Changing a minibinder against ribonuclease VapC

The target, ribonuclease VapC from Pseudomonadota: MSAVATVPNLPTGRRYLLDTNIVSHVIRAKDASLLARVAQTPMGRIAISSVSLAELEYGWQRAGRPPGLRLRIDAFVQRVDVLVWNDDVARCHGEVRAAWEARGVSLADLDMMIAAHAVAMDCILVSRDQAFGHVPDRLVLEVW

The starting binder, 65 residues long: DDDWLKLILFLAVIEAYDSEDEEELEELYDNVQELFERAPPGDPDIAEVFEDILEHIRERLERRR

Modelled complex:
């Protein structure tokens, strides 16, 4: 039988976009139920926004560049997709942010950019921040 | 999934070496133990790494007492 093997790193469904706080818990090895849920998800289906990477890099610098945290960020980032916040995402961000704010949604600027990134890339946003639960449509949210 | 477990175990080892706080090490031990229970590895070599990490953390905790 000659079956074409599926490449293990290619996504086979909607990808999960982890918000910055979720990533922080994973790199600190915190919260066993979160870690187990991540471990049960194929690695090719996990992504982060370049906005989250920017937040992690800032946090590392602000903490005084701890070598252990450096190793953990690098190890994580090397194994997941870091999605570029590009001009297509920017156009989507303008559209969804205006619509959501007109309906009373209040999110910090970077969280708004991450939510728009999830919409633009057809990802499921993974977050525990209740503020995302107030987003009325287009954002698919899971709490892990 | 076993690839995630390898990454998480690597992260846990670094945390164990960085931690100077008994409470942080106790929390790390509990997290690693619970992760092993919730998402047992398919590869017995990875299961052995779980046991080694748990033993290492326990030894660190015993020496502080």
């Amino acid at each position: 039988m000659s079956a074409v093997a599926t490449v293990p790193n290619l996504p086979t469904g909607r990808r999960y976009l982890l918000d910055t706080n979720i990533v922080s818990h994973v790199i600190r090895a915190k919260d066993a139920s979160l870690l187990a849920r991540v471990a049960q998800t194929p690695m090719g289906r996990i992504a982060i926004s370049s906005v989250s990477l920017a937040e992690l890099e800032y946090g590392w610098q602000r903490a005084g560049r701890p070598p252990g945290l450096r190793l953990r960020i690098d190890a994580f980032v090397q194994r997941v997709d870091v999605l570029v916040w590009n001009d297509d995402v920017a156009r989507c961000h303008g559209e969804v942010r205006a619509a959501w704010e007109a309906r009373g949604v209040s999110l910090a600027d970077l969280d708004m950019m991450i939510a728009a990134h999830a919409v633009a890339m057809d990802c499921i946003l993974v977050s525990r921040d209740q503020a995302f639960g107030h987003v009325p449509d287009r954002l698919v949210l899971e709490v892990w | 999934d076993d690839d995630w477990l390898k990454l998480i175990l690597f992260l846990a080892v670094i945390e164990a070496y960085d931690s100077e706080d008994e409470e942080e090490l106790e929390e790390l031990y509990d997290n690693v133990q619970e992760l092993f229970e919730r998402a047992p590895p398919g590869d017995p070599d990875i299961a052995e790494v779980f046991e080694d990490i748990l033993e290492h953390i326990r030894e660190r905790l015993e020496r502080r007492r």

The site lay mainly on target helices, with nonpolar V26, L35, A39, M43 and F76 near the charged K30, R72 and R79. The binder's first helix ran along it, while its second lay against target A32, S33 and A36. All structures were computed, and every statement about binding is a prediction from a modeled interface, not a measurement. Each trial changed the parent, the best design up to that point.

Trial 1. F10->A + E15->Y + L35->I was predicted to weaken binding greatly. In the parent, binder F10 rested on target A75, E15 formed a salt bridge with target R72, and binder L35 met the target's L35 and A36. The model could not place the variant reliably, so no single change could be blamed.

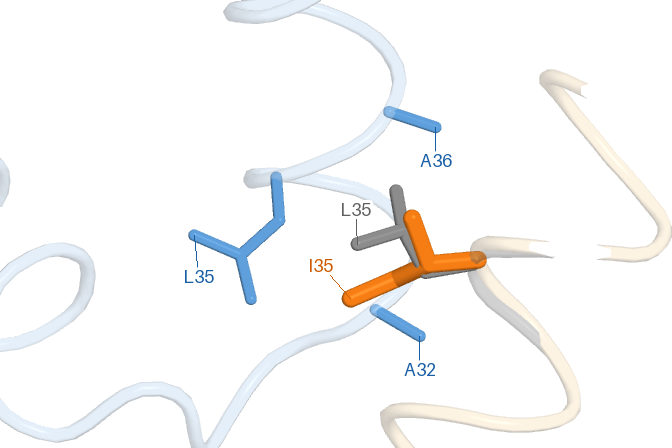
Binder L35->I is shown near target A32, L35 and A36, with the old side chain gray, the new one orange and target residues blue. Here and below, any dashes link polar atoms that lie close in one sampled model; some don't hold up in repeat predictions, and the text doesn't count them.

Trial 2. With F10->L + N31->Q + L35->M, predicted binding was much weaker. Besides altering two nonpolar contacts, this lengthened binder N31, which had hydrogen-bonded to the backbone of target A29. Again no dependable arrangement emerged, leaving the cause unresolved.

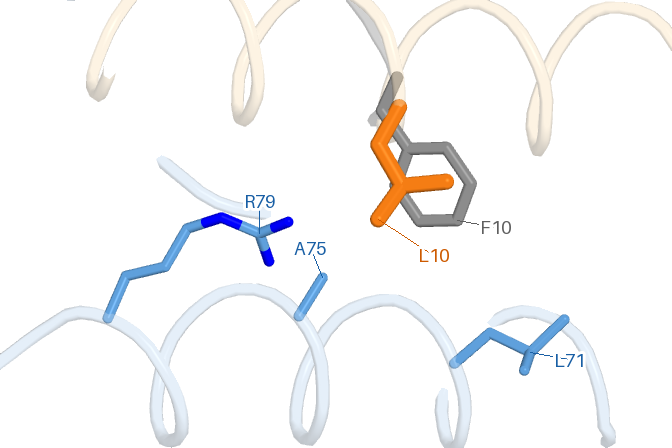
Binder F10->L is shown with target L71, A75 and R79.

Trial 3. I8->V was predicted to diminish binding sharply. Binder I8 had lain against target L35, and with valine the binder's position became uncertain. Valine is only one carbon smaller, which suggested that this spot needed isoleucine's reach.

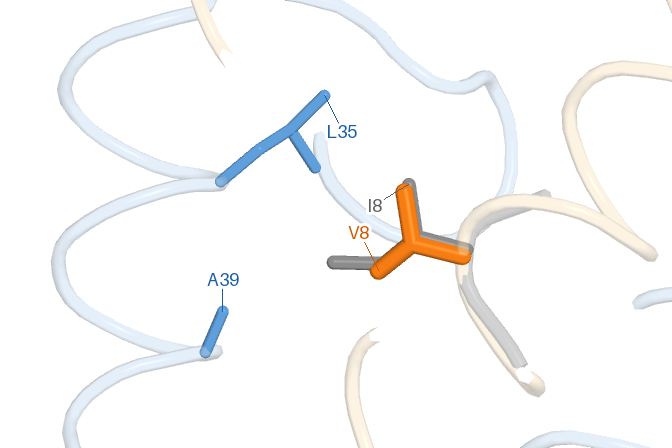
Binder I8->V is shown beside target L35 and A39.

Trial 4. A12->L made the design less likely to bind, by the model. Leucine pressed on target A29, which alanine had only grazed, and binder E15 gained a salt bridge with target K30. However, binder L11, I14 and D18 lost contacts with target V26, G68 and R72, respectively. The added bulk may have shifted the helix.

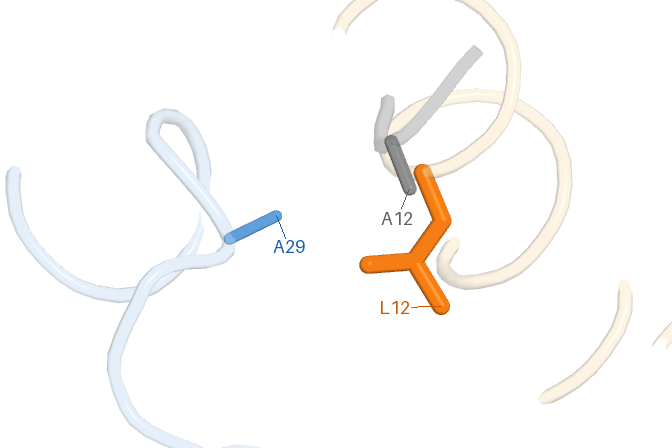
Binder A12->L is shown next to target A29.

Trial 5. D3->I was predicted to weaken binding. Both side chains touched target M43, so the contacts did not explain the loss. Acidic residues often stabilize the start of a helix, and that benefit may have been forfeited.

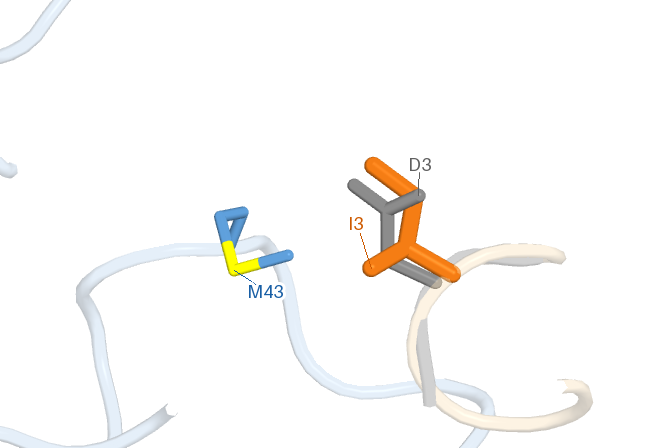
Binder D3->I is shown with target M43.

Trial 6. Predicted binding was far weaker after W4->P + L28->A. Binder W4 had nestled among target V38, A39, M43, I46, F76 and V80 and hydrogen-bonded to the T41 backbone, whereas binder L28 only brushed target A29. The variant could not be positioned with confidence, and the two effects could not be separated.

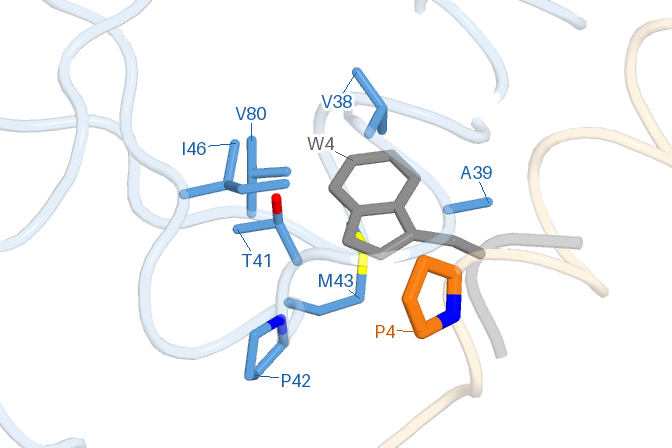
Binder W4->P is shown among target V38, A39, T41, P42, M43, I46 and V80.

Trial 7. E34->K left predicted binding about the same, and the parent stayed. Either side chain leaned on target A32, suggesting that charge mattered little here. Binder N31 picked up contacts with target K30 and the A32 backbone, without evident benefit.

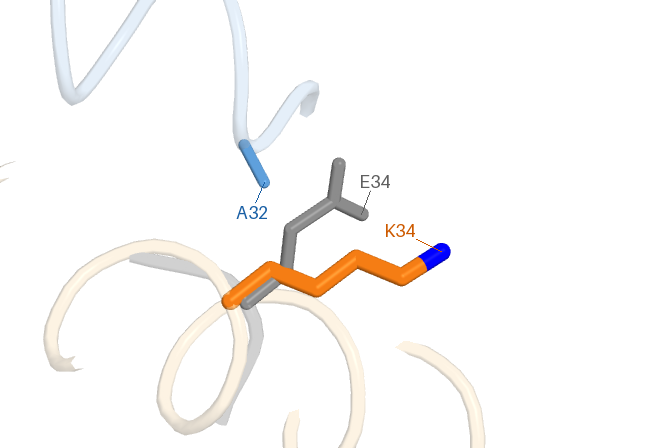
Binder E34->K is shown beside target A32.

Trial 8. D1->S + F10->E + R38->Q made little difference to predicted binding and was not kept. Binder S1 formed a backbone hydrogen bond with target A39, and E10 traded the contact with target A75 for a salt bridge with R79. Binder Q38 retained target A36 but lost S33. Gains and losses may have canceled.

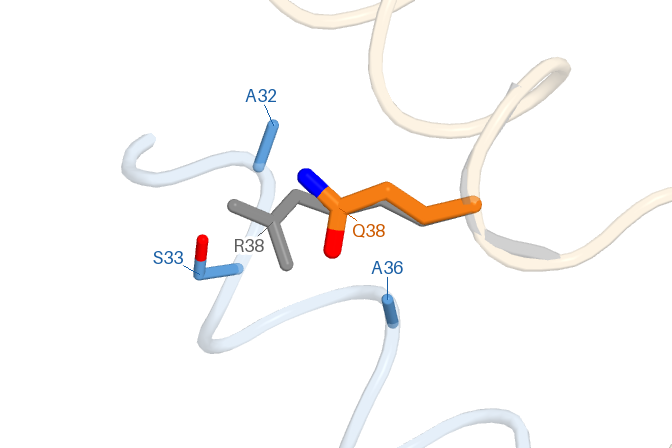
Binder R38->Q is shown with target A32, S33 and A36.

Trial 9. I14->R was predicted to diminish binding. Binder I14 had fitted against target G68, L71 and R72, but arginine reached only R72. It probably suffered both from lost nonpolar contact and from placing one positive charge beside another.

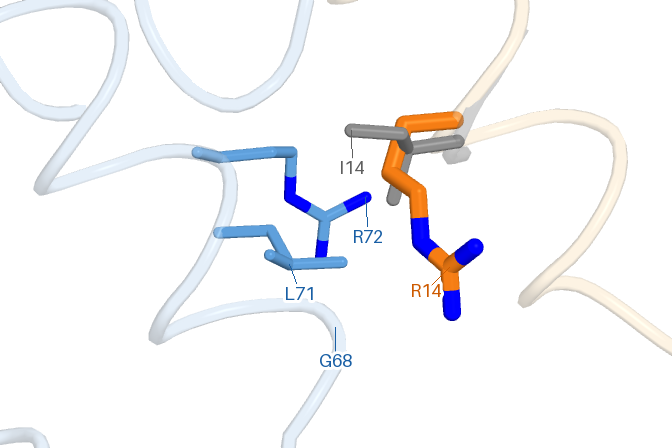
Binder I14->R is shown near target G68, L71 and R72.

Trial 10. L5->R + E27->K left the design less likely to bind, by the model. Binder R5 scarcely reached target A39, which leucine had covered, and K27 lost glutamate's faint contact with target K30. Poorer nonpolar contact and charge repulsion were both plausible causes, and small gains elsewhere did not compensate.

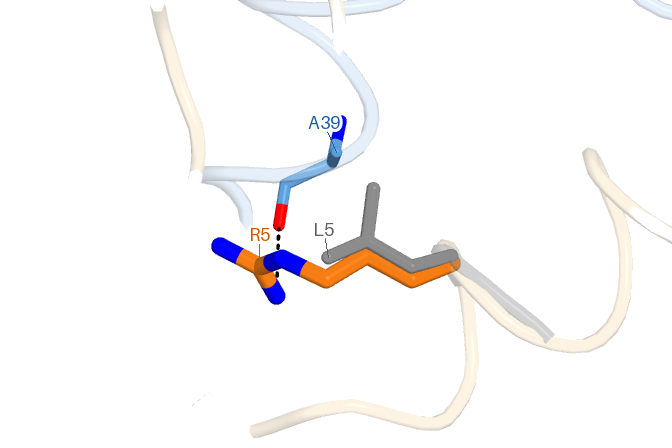
Binder L5->R is shown next to target A39.

Trial 11. L11->F was predicted to strengthen binding greatly. Binder L11 had touched target V26 and R72; phenylalanine kept these and added I27 and F76. The larger ring apparently filled a hydrophobic hollow, outweighing binder L7's loss of contact with target F76. This design became the parent.

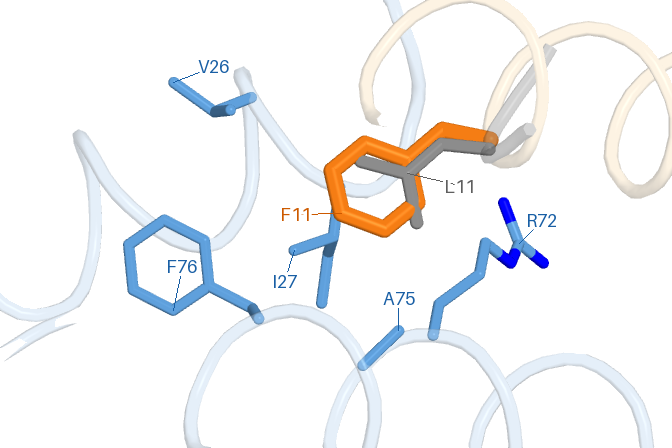
Binder L11->F is shown among target V26, I27, R72, A75 and F76.

Trial 12. With N31->V + R38->L, predicted binding was stronger. Binder V31 gave up the hydrogen bond to target A29 and settled against A32, while binder L38 added target A32 to the existing S33 and A36 contacts. Nonpolar side chains seemed to suit this alanine-rich surface, though neither change was tested alone. Both were carried forward.

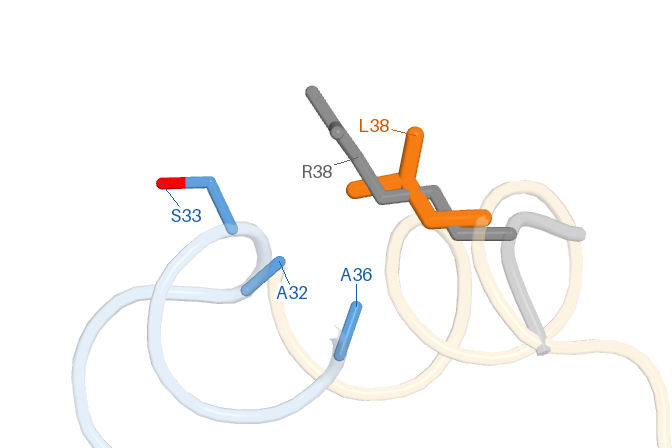
Binder R38->L is shown with target A32, S33 and A36.

Trial 13. A12->Q + L28->D + E34->P was predicted to diminish binding severely. Binder Q12 only skimmed target A29 and L35, and D28 and P34 had no lasting target contact. Binder L5, I14 and V31 lost target A39, L71 and A32, respectively, as new contacts formed elsewhere. Proline within the second helix may have distorted it, but any of the changes could have contributed.

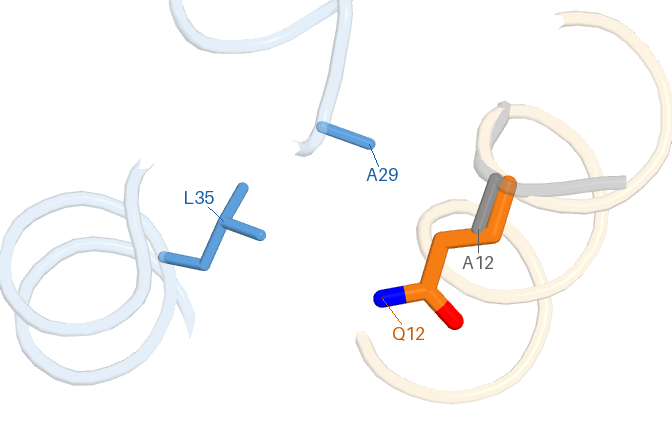
Binder A12->Q is shown near target A29 and L35.

Trial 14. D3->E left predicted binding essentially unchanged, and the parent stood. Glutamate preserved both the negative charge and the contact with target M43, consistent with a preference for an acidic residue here.

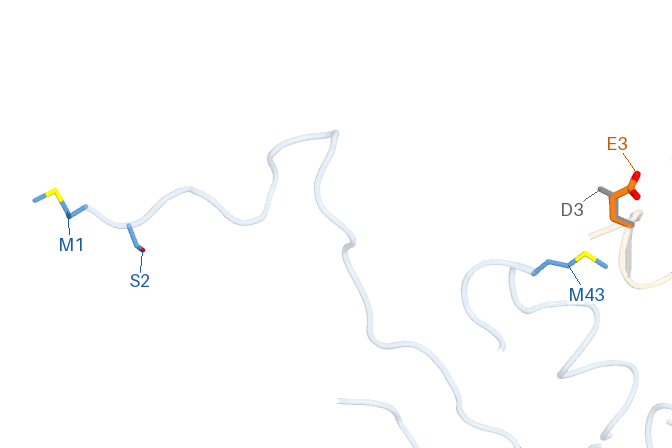
Binder D3->E is shown with target M1, S2 and M43.

Trial 15. W4->P alone had little effect on predicted binding and was not adopted. Proline retained only target A39 and M43, and binder D1 and D3 also lost contacts. However, binder L7 now reached target M43 and I8 reached target V38, perhaps compensating. Proline is also tolerated well in a helix's first turn. The contrast with trial 6 could have reflected either L28->A or the different parent.

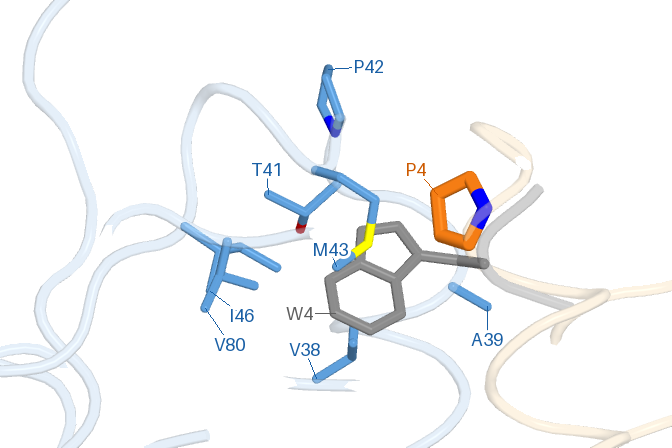
Binder W4->P is shown amid target V38, A39, T41, P42, M43, I46 and V80.

Trial 16. D3->E + W4->P + E15->I was predicted to boost binding. Binder I15 replaced the salt bridge to target R72 with nonpolar contact against R28 and R72, presumably along their aliphatic stems; binder D18 also lost its bridge to R72. Binder E3 drew back from target M43, P4, L7 and I8 sat much as in trial 15, and L7 regained target F76. Since the first two changes were each neutral alone, E15->I was the likeliest contributor, though it may have needed the others. All three were kept.

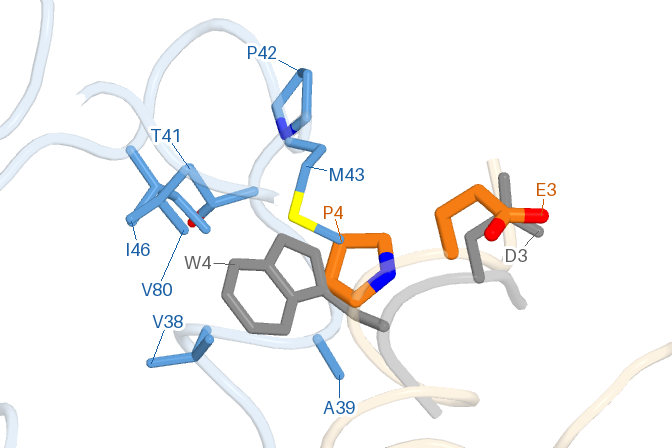
Binder W4->P and D3->E are shown with target V38, A39, T41, P42, M43, I46 and V80.

The best design carried D3->E + W4->P + L11->F + E15->I + N31->V + R38->L. Its interface was modeled confidently, and its predicted binding was far stronger than the starting binder's.

The final sequence: DDEPLKLILFFAVIIAYDSEDEEELEELYDVVQELFELAPPGDPDIAEVFEDILEHIRERLERRR

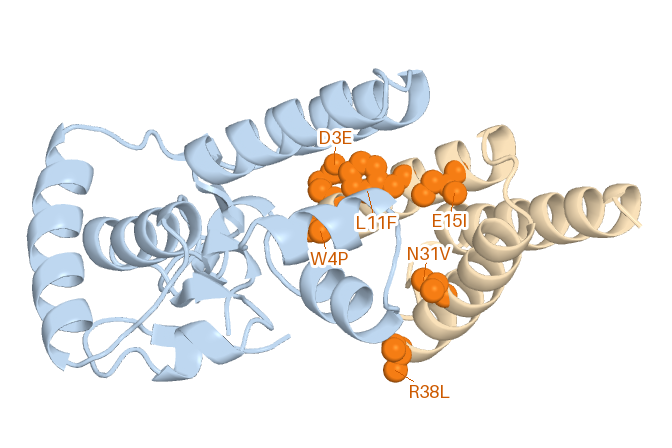
The final complex is shown with the target pale blue, the binder pale orange and side chains that differ from the start as orange spheres.

Overall, the predictions favored a continuous nonpolar face on the binder's first helix. The clearest gain came from an aromatic ring at position 11, against target V26, I27, R72 and F76. Around it, they favored isoleucine at 8 for target L35, at 14 for target G68 and L71, and probably at 15 for the stems of target R28 and R72, with leucines at 5 and 7 covering target A39 and F76. On the second helix, binder V31 and L38 together suited the patch around target A32 and A36, alongside binder L35. Position 3 did best when acidic, and position 4 accepted tryptophan or proline once the rest had improved.

The predictions argued against shortening position 8, enlarging position 12 or putting arginine at 14. Positive charges at 5 and 27 and proline at 34 were also suspect, though tested only in combinations. Extra salt bridges brought no evident advantage, and close nonpolar fit appeared to matter more.